The surface that this nanobody covered lay on a DUF2007 domain-containing protein from Bacteroidales. It consisted of one face of a helix, a neighboring loop and a lysine from a strand, which together presented a patch of hydrophobic side chains bordered by polar groups.

Target sequence: MDELVTLKSADFEANLAIAKSFLIDNGIDCVVNGEYLTVYTAGLGTARLQVRSEDYRRAAELLIEGGFAKREDFDFEKYQ

Starting nanobody sequence: EVQLVESGGGLVQPGRSLTLSCAASGSLSDAYFYGWYRQAPGKQRELVAAILRRIIYYADSVKGRFTISRDNAKNSIYLQMNSLRPEDTALYYCARIDPLLSRVDYWGQGTQVTVSS

Predicted structure:
Amino acid sequence: MDELVTLKSADFEANLAIAKSFLIDNGIDCVVNGEYLTVYTAGLGTARLQVRSEDYRRAAELLIEGGFAKREDFDFEKYQ
Amino acid sequence: EVQLVESGGGLVQPGRSLTLSCAASGSLSDAYFYGWYRQAPGKQRELVAAILRRIIYYADSVKGRFTISRDNAKNSIYLQMNSLRPEDTALYYCARIDPLLSRVDYWGQGTQVTVSS
């Protein structure tokens, strides 16, 4: 399964830079993509840190270990 | 409540060095990154460097030229800036970054760095 899945979101891409760099340093390919709803300026310009679905579990464990997330932020049953 | 106070900015010629300091009002936490953002006129604010324990981040534009460090005994964070270029001209902010929420929870007031002939 090669689809991109979201691990973490933030208000600004710059705020995901550390987590992205950490995953890359640990051998996980990842990207940060932006999503903007300019017509609905609800303050939801959300940046998303994404990985391949096959990397979801390992990337999630790394983020937890690094202090970037809690276990409850992930659905480990979804991408076993 | 944490206060962050920057110092060390100034006017320097290209190719020279400058050290920025950030003093925190209390002990530095091992649960948060401390780092430096910068914003040049007409540009978006960018994360320059950040440090938490052994995890260190540098923006690509400063790798090899800038070094971040932290001194827990002095509750201080430092940014050593070598080989400065005109494009490094910006207002530099010290920040405490919550890695769980992926946001800055405390900002300094900023210190100006100007690199020009």
């Amino acid at each position: 399964m090669d689809e991109l899945v979201t691990l973490k979101s933030a208000d600004f891409e710059a705020n995901l830079a550390i987590a992205k760099s950490f995953l890359i340093d640990n051998g996980i390919d990842c990207v940060v993509n932006g999503e903007y709803l300019t017509v609905y300026t609800a303050g939801l310009g959300t940046a998303r840190l994404q990985v391949r679905s096959e990397d979801y579990r390992r990337a999630a464990e790394l983020l937890i270990e690094g202090g970037f997330a809690k276990r409850e932020d992930f659905d480990f049953e979804k991408y076993q | 409540e944490v206060q962050l106070v920057e110092s060390g900015g100034g006017l320097v010629q290209p190719g020279r060095s400058l050290t920025l300091s950030c003093a925190a009002s209390g002990s530095l936490s091992d649960a948060y990154f401390y780092g430096w953002y910068r914003q040049a006129p007409g540009k978006q604010r960018e994360l320059v460097a950040a440090i938490l324990r052994r995890i260190i981040y540098y923006a690509d534009s400063v790798k090899g030229r800038f070094t971040i460090s932290r001194d827990n005994a002095k509750n201080s964070i430092y940014l050593q800036m070598n080989s400065l270029r005109p494009e490094d001209t910006a207002l530099y902010y010290c920040a405490r970054i919550d890695p769980l929420l992926s946001r800055v929870d405390y900002w300094g007031q900023g210190t100006q760095v100007t690199v020009s002939s």

All structures and effects on binding described here were computed, and none was measured. Residues are numbered sequentially along each chain, without an antibody numbering scheme.

In the starting model, the binder gathered around I18 of the target helix, reaching it with F33 of CDR1, L47 of the framework, and A50 and Y57 of CDR2. Binder I55 rested against target F22, one turn further along. The target loop containing F68 was met by binder F33 and by P99 and L100 of CDR3. Hydrogen bonds tied binder P99, L100 and S102 to target K8, and binder Y37 and S102 to target N15.

The first design carried P99→N in CDR3 and scored far below the starting nanobody. The proline had lain against target G67 and F68 while its backbone formed a hydrogen bond with K8. With asparagine, the binder could not be placed reliably on the target. Proline both restricts a loop and offers a nonpolar ring, and a flexible, polar amide probably replaced neither property.

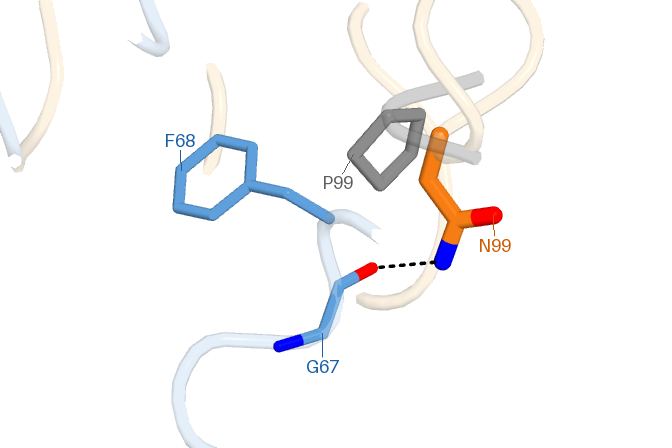
Binder mutation P99→N beside target G67 and F68, with the old side chain in gray, the new one in orange and target residues in blue. Throughout, dashed lines are the polar contacts of just the one model drawn; the text follows the consensus of the predictions, so the two can differ.

The paired CDR3 mutations S102→V and R103→Y were disfavored by the calculation relative to the start. Binder S102 had made a hydrogen bond to target K8, lain against N15 and bonded to that asparagine through its backbone, whereas R103 had only grazed target D11 and N15. The new design gave no dependable model of the complex. Valine put a branched, nonpolar group among polar partners and tyrosine removed a positive charge, but the effects of the two mutations could not be separated.

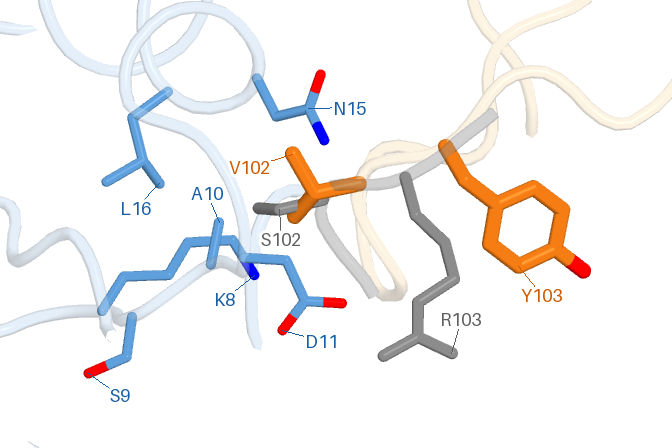
Binder mutations S102→V and R103→Y, with target K8, D11 and N15 among the surrounding residues.

With P99→D, the design fell far below the start. The proline's contacts with target G67, F68 and K8 gave way to an uncertain binding arrangement. An aspartate might in principle pair with target K8 or K70, but a carboxylate is costly to strip of water beside a phenyl ring. Taken with the asparagine result, this suggested that the position needed the shape or nonpolar surface of proline.

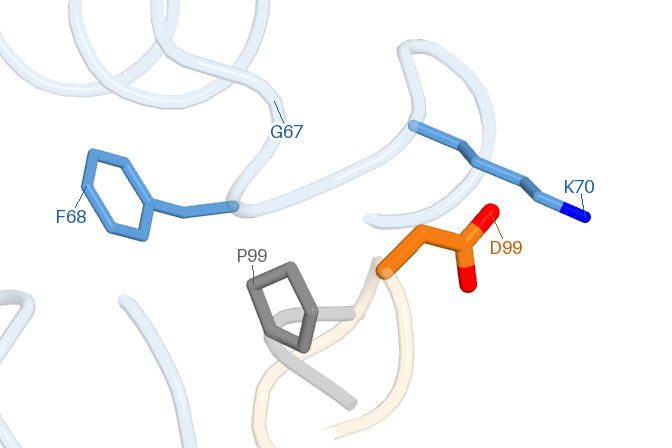
Binder mutation P99→D near target G67, F68 and K70.

At the adjacent position, L100→W was computed to be unfavorable. The leucine had fitted against target F68, A69 and K70, with its backbone hydrogen-bonded to K8. Tryptophan kept the backbone bond and the contacts with A69 and K70, and added a hydrogen bond to target D73, but it lost F68. The large indole may have been awkward to accommodate along this loop, at a cost that the extra hydrogen bond did not repay.

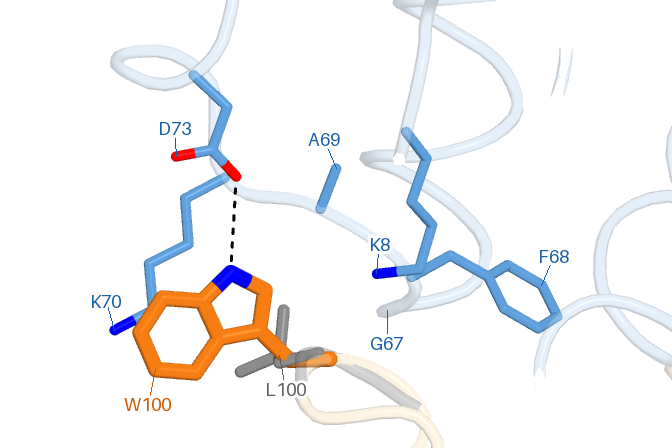
Binder mutation L100→W with target K8, F68, A69, K70 and D73.

The design with S102→W scored below the starting sequence. Where serine had formed hydrogen bonds with target K8 and N15, no contacts could be assigned with confidence to tryptophan. The serine had sat close against N15, so a plausible reading was that the site had too little room for a fused ring system.

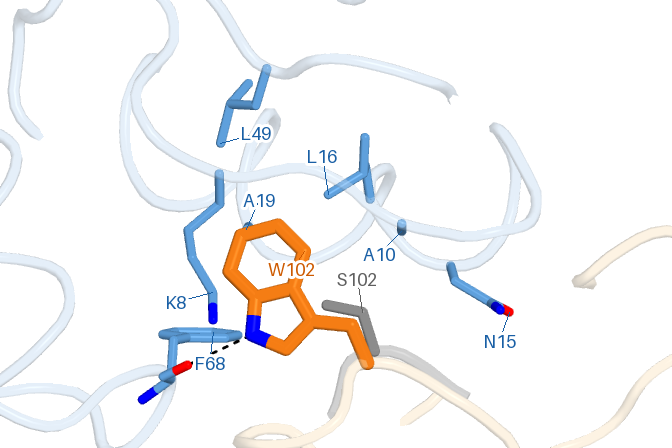
Binder mutation S102→W among target residues including K8, N15, L16 and F68.

The calculation disfavored L100→G. Removing the side chain took away the atoms that had met target F68, A69 and K70, and the model no longer settled on a clear binding mode. Glycine can still make backbone hydrogen bonds, but it allows many more conformations, and it may have loosened the stretch of CDR3 that addressed target K8.

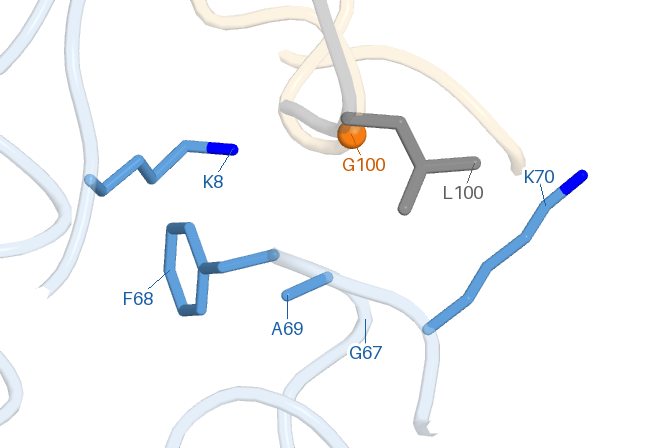
Binder mutation L100→G opposite target K8 and the loop from G67 to K70.

Another design introduced S102→Q, which was computed to be unfavorable against the start. The serine's bonds to target K8 and N15 had no trustworthy counterpart, since the placement of the mutant was uncertain. Glutamine can both donate and accept hydrogen bonds, so polarity alone seemed insufficient here. As with tryptophan, size was a likely difficulty.

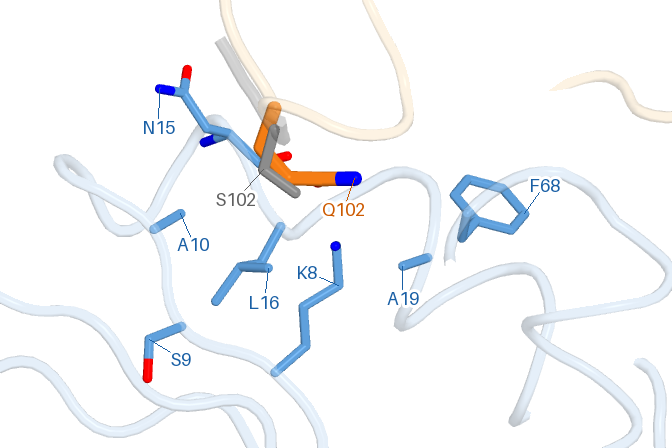
Binder mutation S102→Q in the vicinity of target K8, A10, N15 and L16.

The mutation S102→G scored above the start and was carried forward. Glycine gave up the serine's hydrogen bonds and only brushed target A14 and N15. Other interactions disappeared too: the bond from binder Y37 to target N15, the contact of binder A50 with target I18, and the backbone bond from binder P99 to target K8. These losses did not explain the gain. Glycine may have relieved crowding or permitted a more comfortable turn in CDR3, and hydrogen bonds at an interface can be worth little when the same groups could bond to water instead.

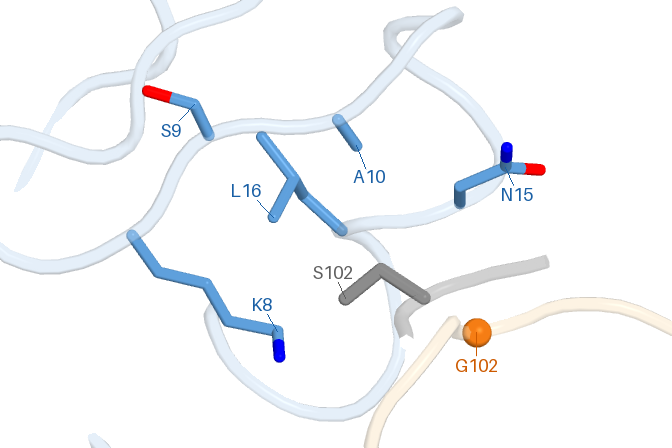
Binder mutation S102→G facing target K8, S9, A10, N15 and L16.

Made on this glycine-containing background, L100→F scored below the best design so far. Phenylalanine retained the backbone bond to target K8 and the contacts with A69 and K70, and it gained a bond between its own backbone and that of target G67. It lost the leucine's contact with F68, however, and binder I55 parted from target G66. Both aromatic replacements had thus added a hydrogen bond yet scored lower, which suggested that their bulk disturbed the surrounding fit.

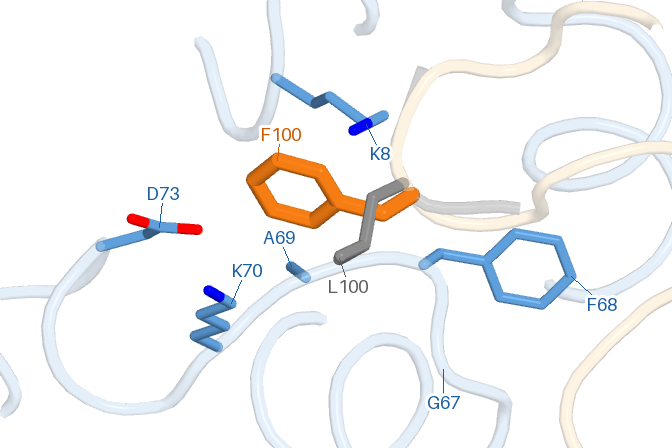
Binder mutation L100→F alongside target K8, G67, F68, A69 and K70.

In CDR2, I55→K was strongly disfavored by the calculation. The isoleucine had nestled against target F22 and G66 in the best design so far, and the lysine variant yielded no reliable complex. A branched hydrocarbon is a natural partner for a phenyl ring. Lysine probably covered it less well while bringing a charge to a largely nonpolar spot.

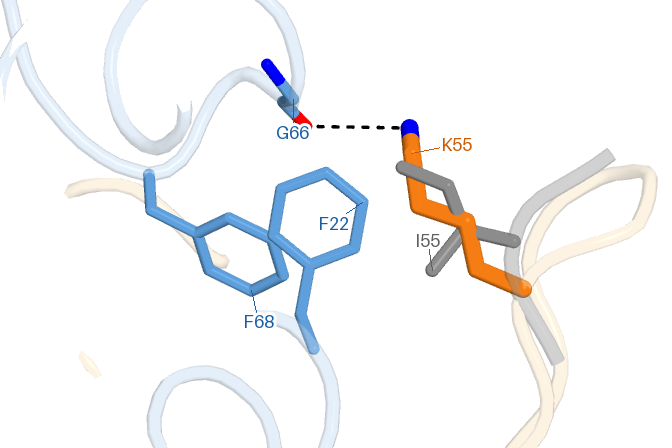
Binder mutation I55→K next to target F22, G66 and F68.

The CDR3 mutation R103→S was computed to be favorable, and it joined S102→G in the best design so far. In the glycine background, the arginine had formed a salt bridge with target D11 and leaned on N15. Serine kept only a glancing contact with N15, so the contacts offered no direct reason for the improvement. One possibility was that the salt bridge returned less than it cost to immobilize and partly dehydrate a long, charged side chain.

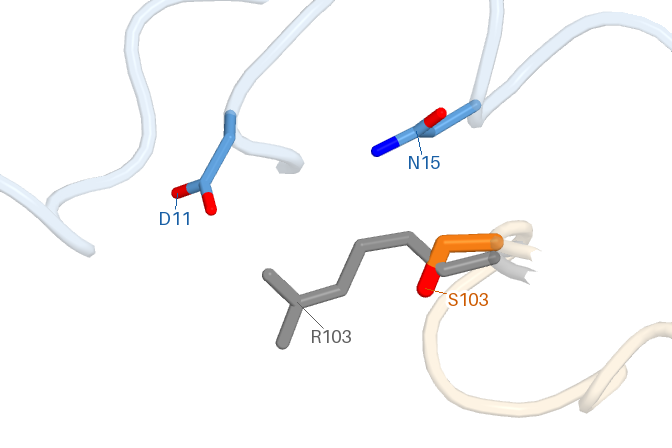
Binder mutation R103→S with target D11 and N15.

A design combining Y57→R in CDR2 with G102→F in CDR3 scored far below the best design so far. Binder Y57 had spread across A17, I18 and S21 of the target helix, while G102 had made only faint contact with target A14 and N15. The double mutant could not be positioned with confidence. Either mutation could have been responsible, since one exchanged an aromatic surface for a charge and the other put bulk where larger residues had already been disfavored.

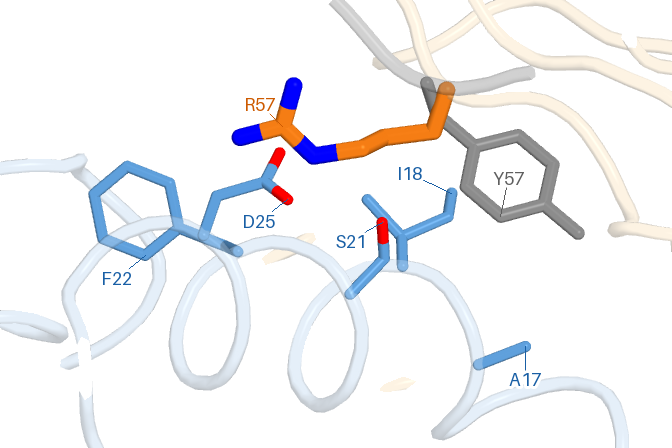
Binder mutation Y57→R over target A17, I18, S21, F22 and D25.

The pairing of Y57→L with S103→F was computed to be highly unfavorable. It removed the tyrosine ring from target A17, I18 and S21 and enlarged a residue that had scarcely reached target N15, leaving the geometry of the complex unresolved. Leucine, although hydrophobic, may have lacked the flat surface needed to cover the helix. Because Y57 was changed only in company with another mutation, its importance remained an inference.

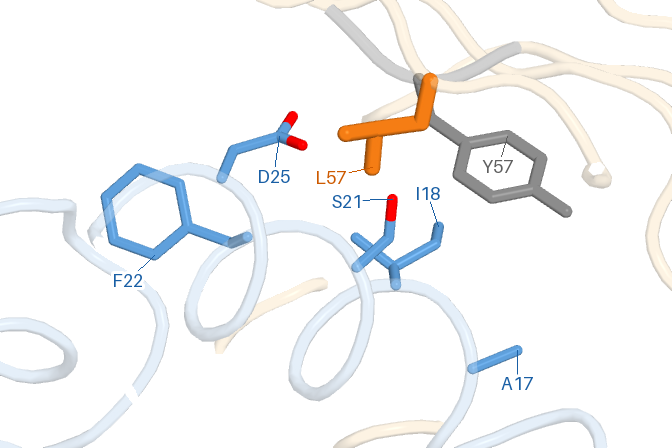
Binder mutation Y57→L against the target helix at A17, I18, S21 and F22.

The reversion G102→S, now made with serine at position 103, scored far below the best design so far. In place of glycine's light contacts, the serine again lay against target N15 and formed hydrogen bonds with it and K8. Binder Y37, A50 and P99 also recovered their interactions with target N15, I18 and K8, respectively. Glycine had therefore been favored over serine in two backgrounds despite its sparser contacts. The serine's network may have carried a cost in strain or desolvation that the contacts did not reveal.

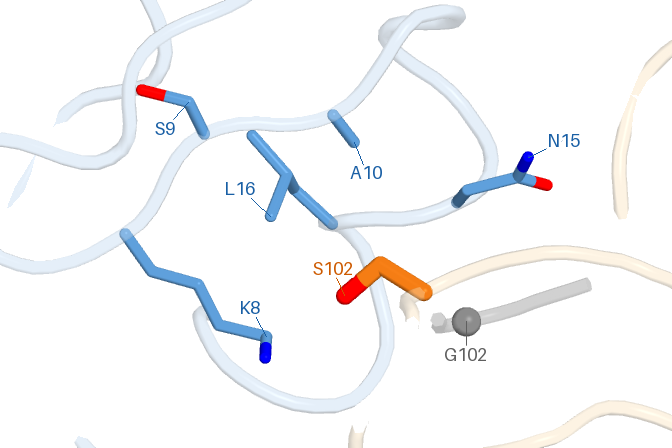
Binder mutation G102→S near target K8, S9, A10, N15 and L16.

Near the beginning of CDR3, I97→W was heavily disfavored. The isoleucine had touched target I18. Tryptophan kept that contact, reached target F12 and made a hydrogen bond to N15, but the binder shifted on the target. Binder L47 now met target A14, and the backbones of binder P99 and L101 bonded to N15. Meanwhile P99 left target G67 and F68, and L100 lost its backbone bond to K8. The indole appeared to have levered CDR3 out of an arrangement worth more than the new contacts.

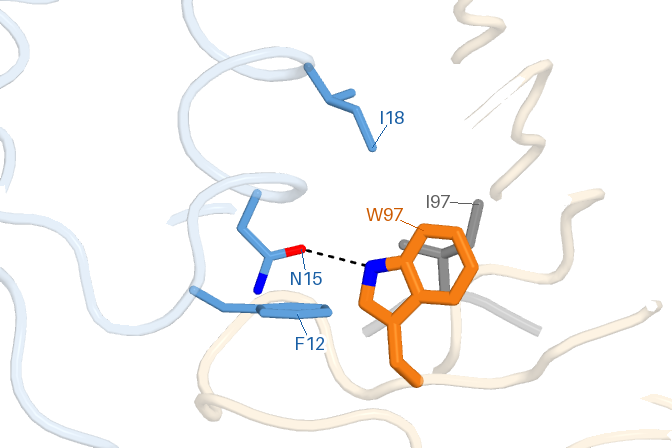
Binder mutation I97→W beside target F12, N15 and I18.

The CDR1 mutation F33→L gave a design that scored far below the best so far. The phenylalanine had contacted both I18 on the target helix and F68 on the target loop, and with leucine no convincing bound arrangement emerged. Hydrophobic character was conserved, so the ring's reach and flat shape were probably what allowed it to bridge the two parts of the site.

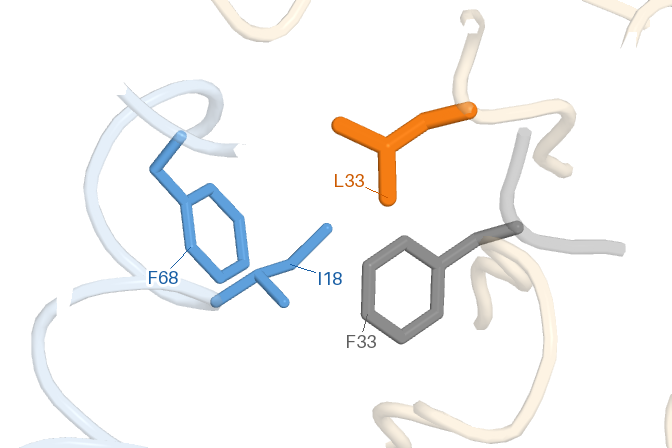
Binder mutation F33→L with target I18 and F68.

Together, L52→R in CDR2 and L101→S in CDR3 were favored by the calculation, and both were retained. Binder L52 had made no consistent contact with the target, whereas arginine formed a hydrogen bond to the backbone of target G66. Position 101 only skimmed target N15 before and after, but the neighboring G102 gained a backbone hydrogen bond to that residue. Arginine is well suited to reaching a carbonyl at the end of a helix, and serine may have suited a little-buried loop position better than leucine. Neither mutation was tested alone, so the gain belonged to the pair.

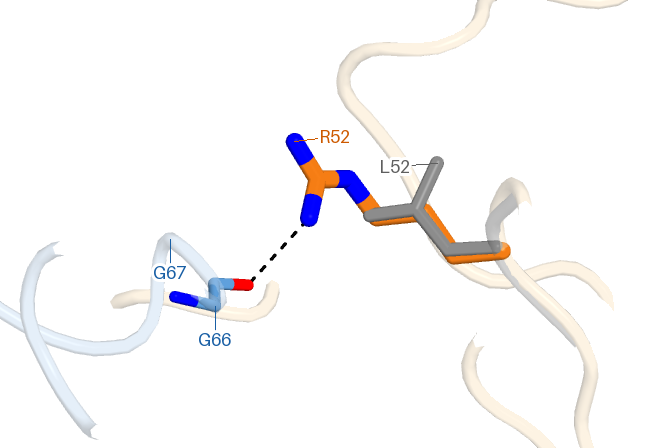
Binder mutation L52→R next to target G66 and G67.

On that background, L100→S scored about level with the best design so far, and the leucine was kept. Serine preserved the backbone hydrogen bond to target K8 while giving up the contacts with F68, A69 and K70. Those contacts thus seemed dispensable, at least in this setting, and loss of F68 alone was unlikely to explain the aromatic variants. A reading consistent with all the replacements was that position 100 served mainly through its backbone, which glycine made too flexible and around which large rings fitted poorly.

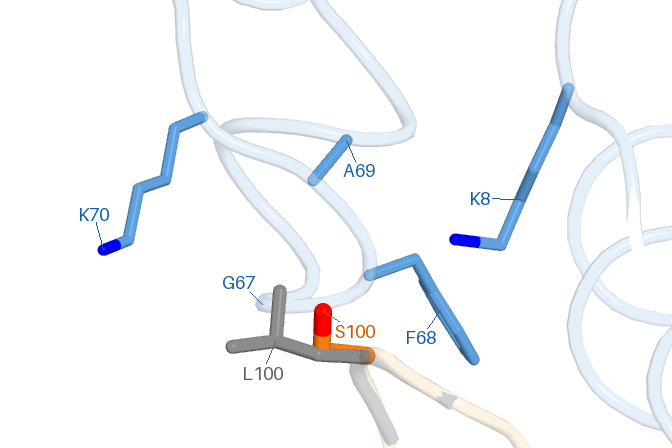
Binder mutation L100→S opposite target K8, F68, A69 and K70.

The best design overall carried L52→R, L101→S, S102→G and R103→S. It scored far above the starting nanobody, and its interface was predicted with confidence.

Final nanobody sequence: EVQLVESGGGLVQPGRSLTLSCAASGSLSDAYFYGWYRQAPGKQRELVAAIRRRIIYYADSVKGRFTISRDNAKNSIYLQMNSLRPEDTALYYCARIDPLSGSVDYWGQGTQVTVSS

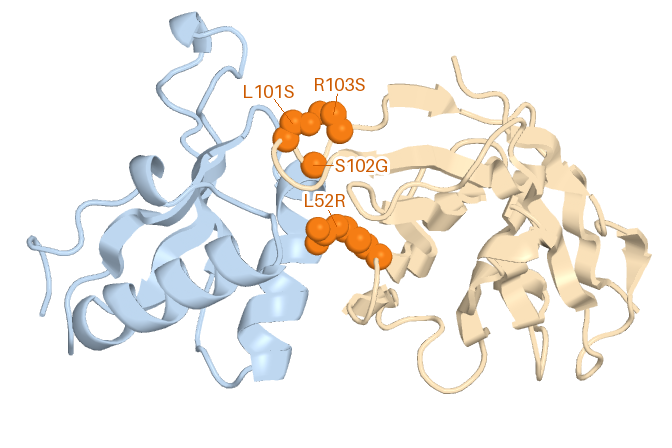
The whole final complex, with the target in pale blue, the binder in pale orange and the side chains that differ from the start as orange spheres.

The predictions favored a binder that covered target I18, F22 and F68 with well-fitted nonpolar side chains. On the binder, this meant an aromatic ring at position 33 to span I18 and F68, proline at 99 against F68, and a branched hydrophobic residue at 55 against F22. Binder L47 and I97 completed the cover of I18, along with Y57, whose ring probably mattered as well. The favored polar interactions each involved a backbone: that of binder residue 100 with target K8, that of binder G102 with target N15, and that of target G66 with binder R52. Near N15, the calculation preferred small residues, with glycine at 102, serine at 103 and, in company with R52, serine at 101. Leucine or serine served at 100.

The changes predicted to weaken binding were asparagine or aspartate at 99, lysine at 55, leucine at 33, glycine at 100, large rings at 97 or 100, and every side chain tried at 102 in place of glycine. Additional hydrogen bonds and salt bridges were an unreliable guide on this surface, where the calculation favored an intact hydrophobic center and small side chains on the stretch of CDR3 beside it.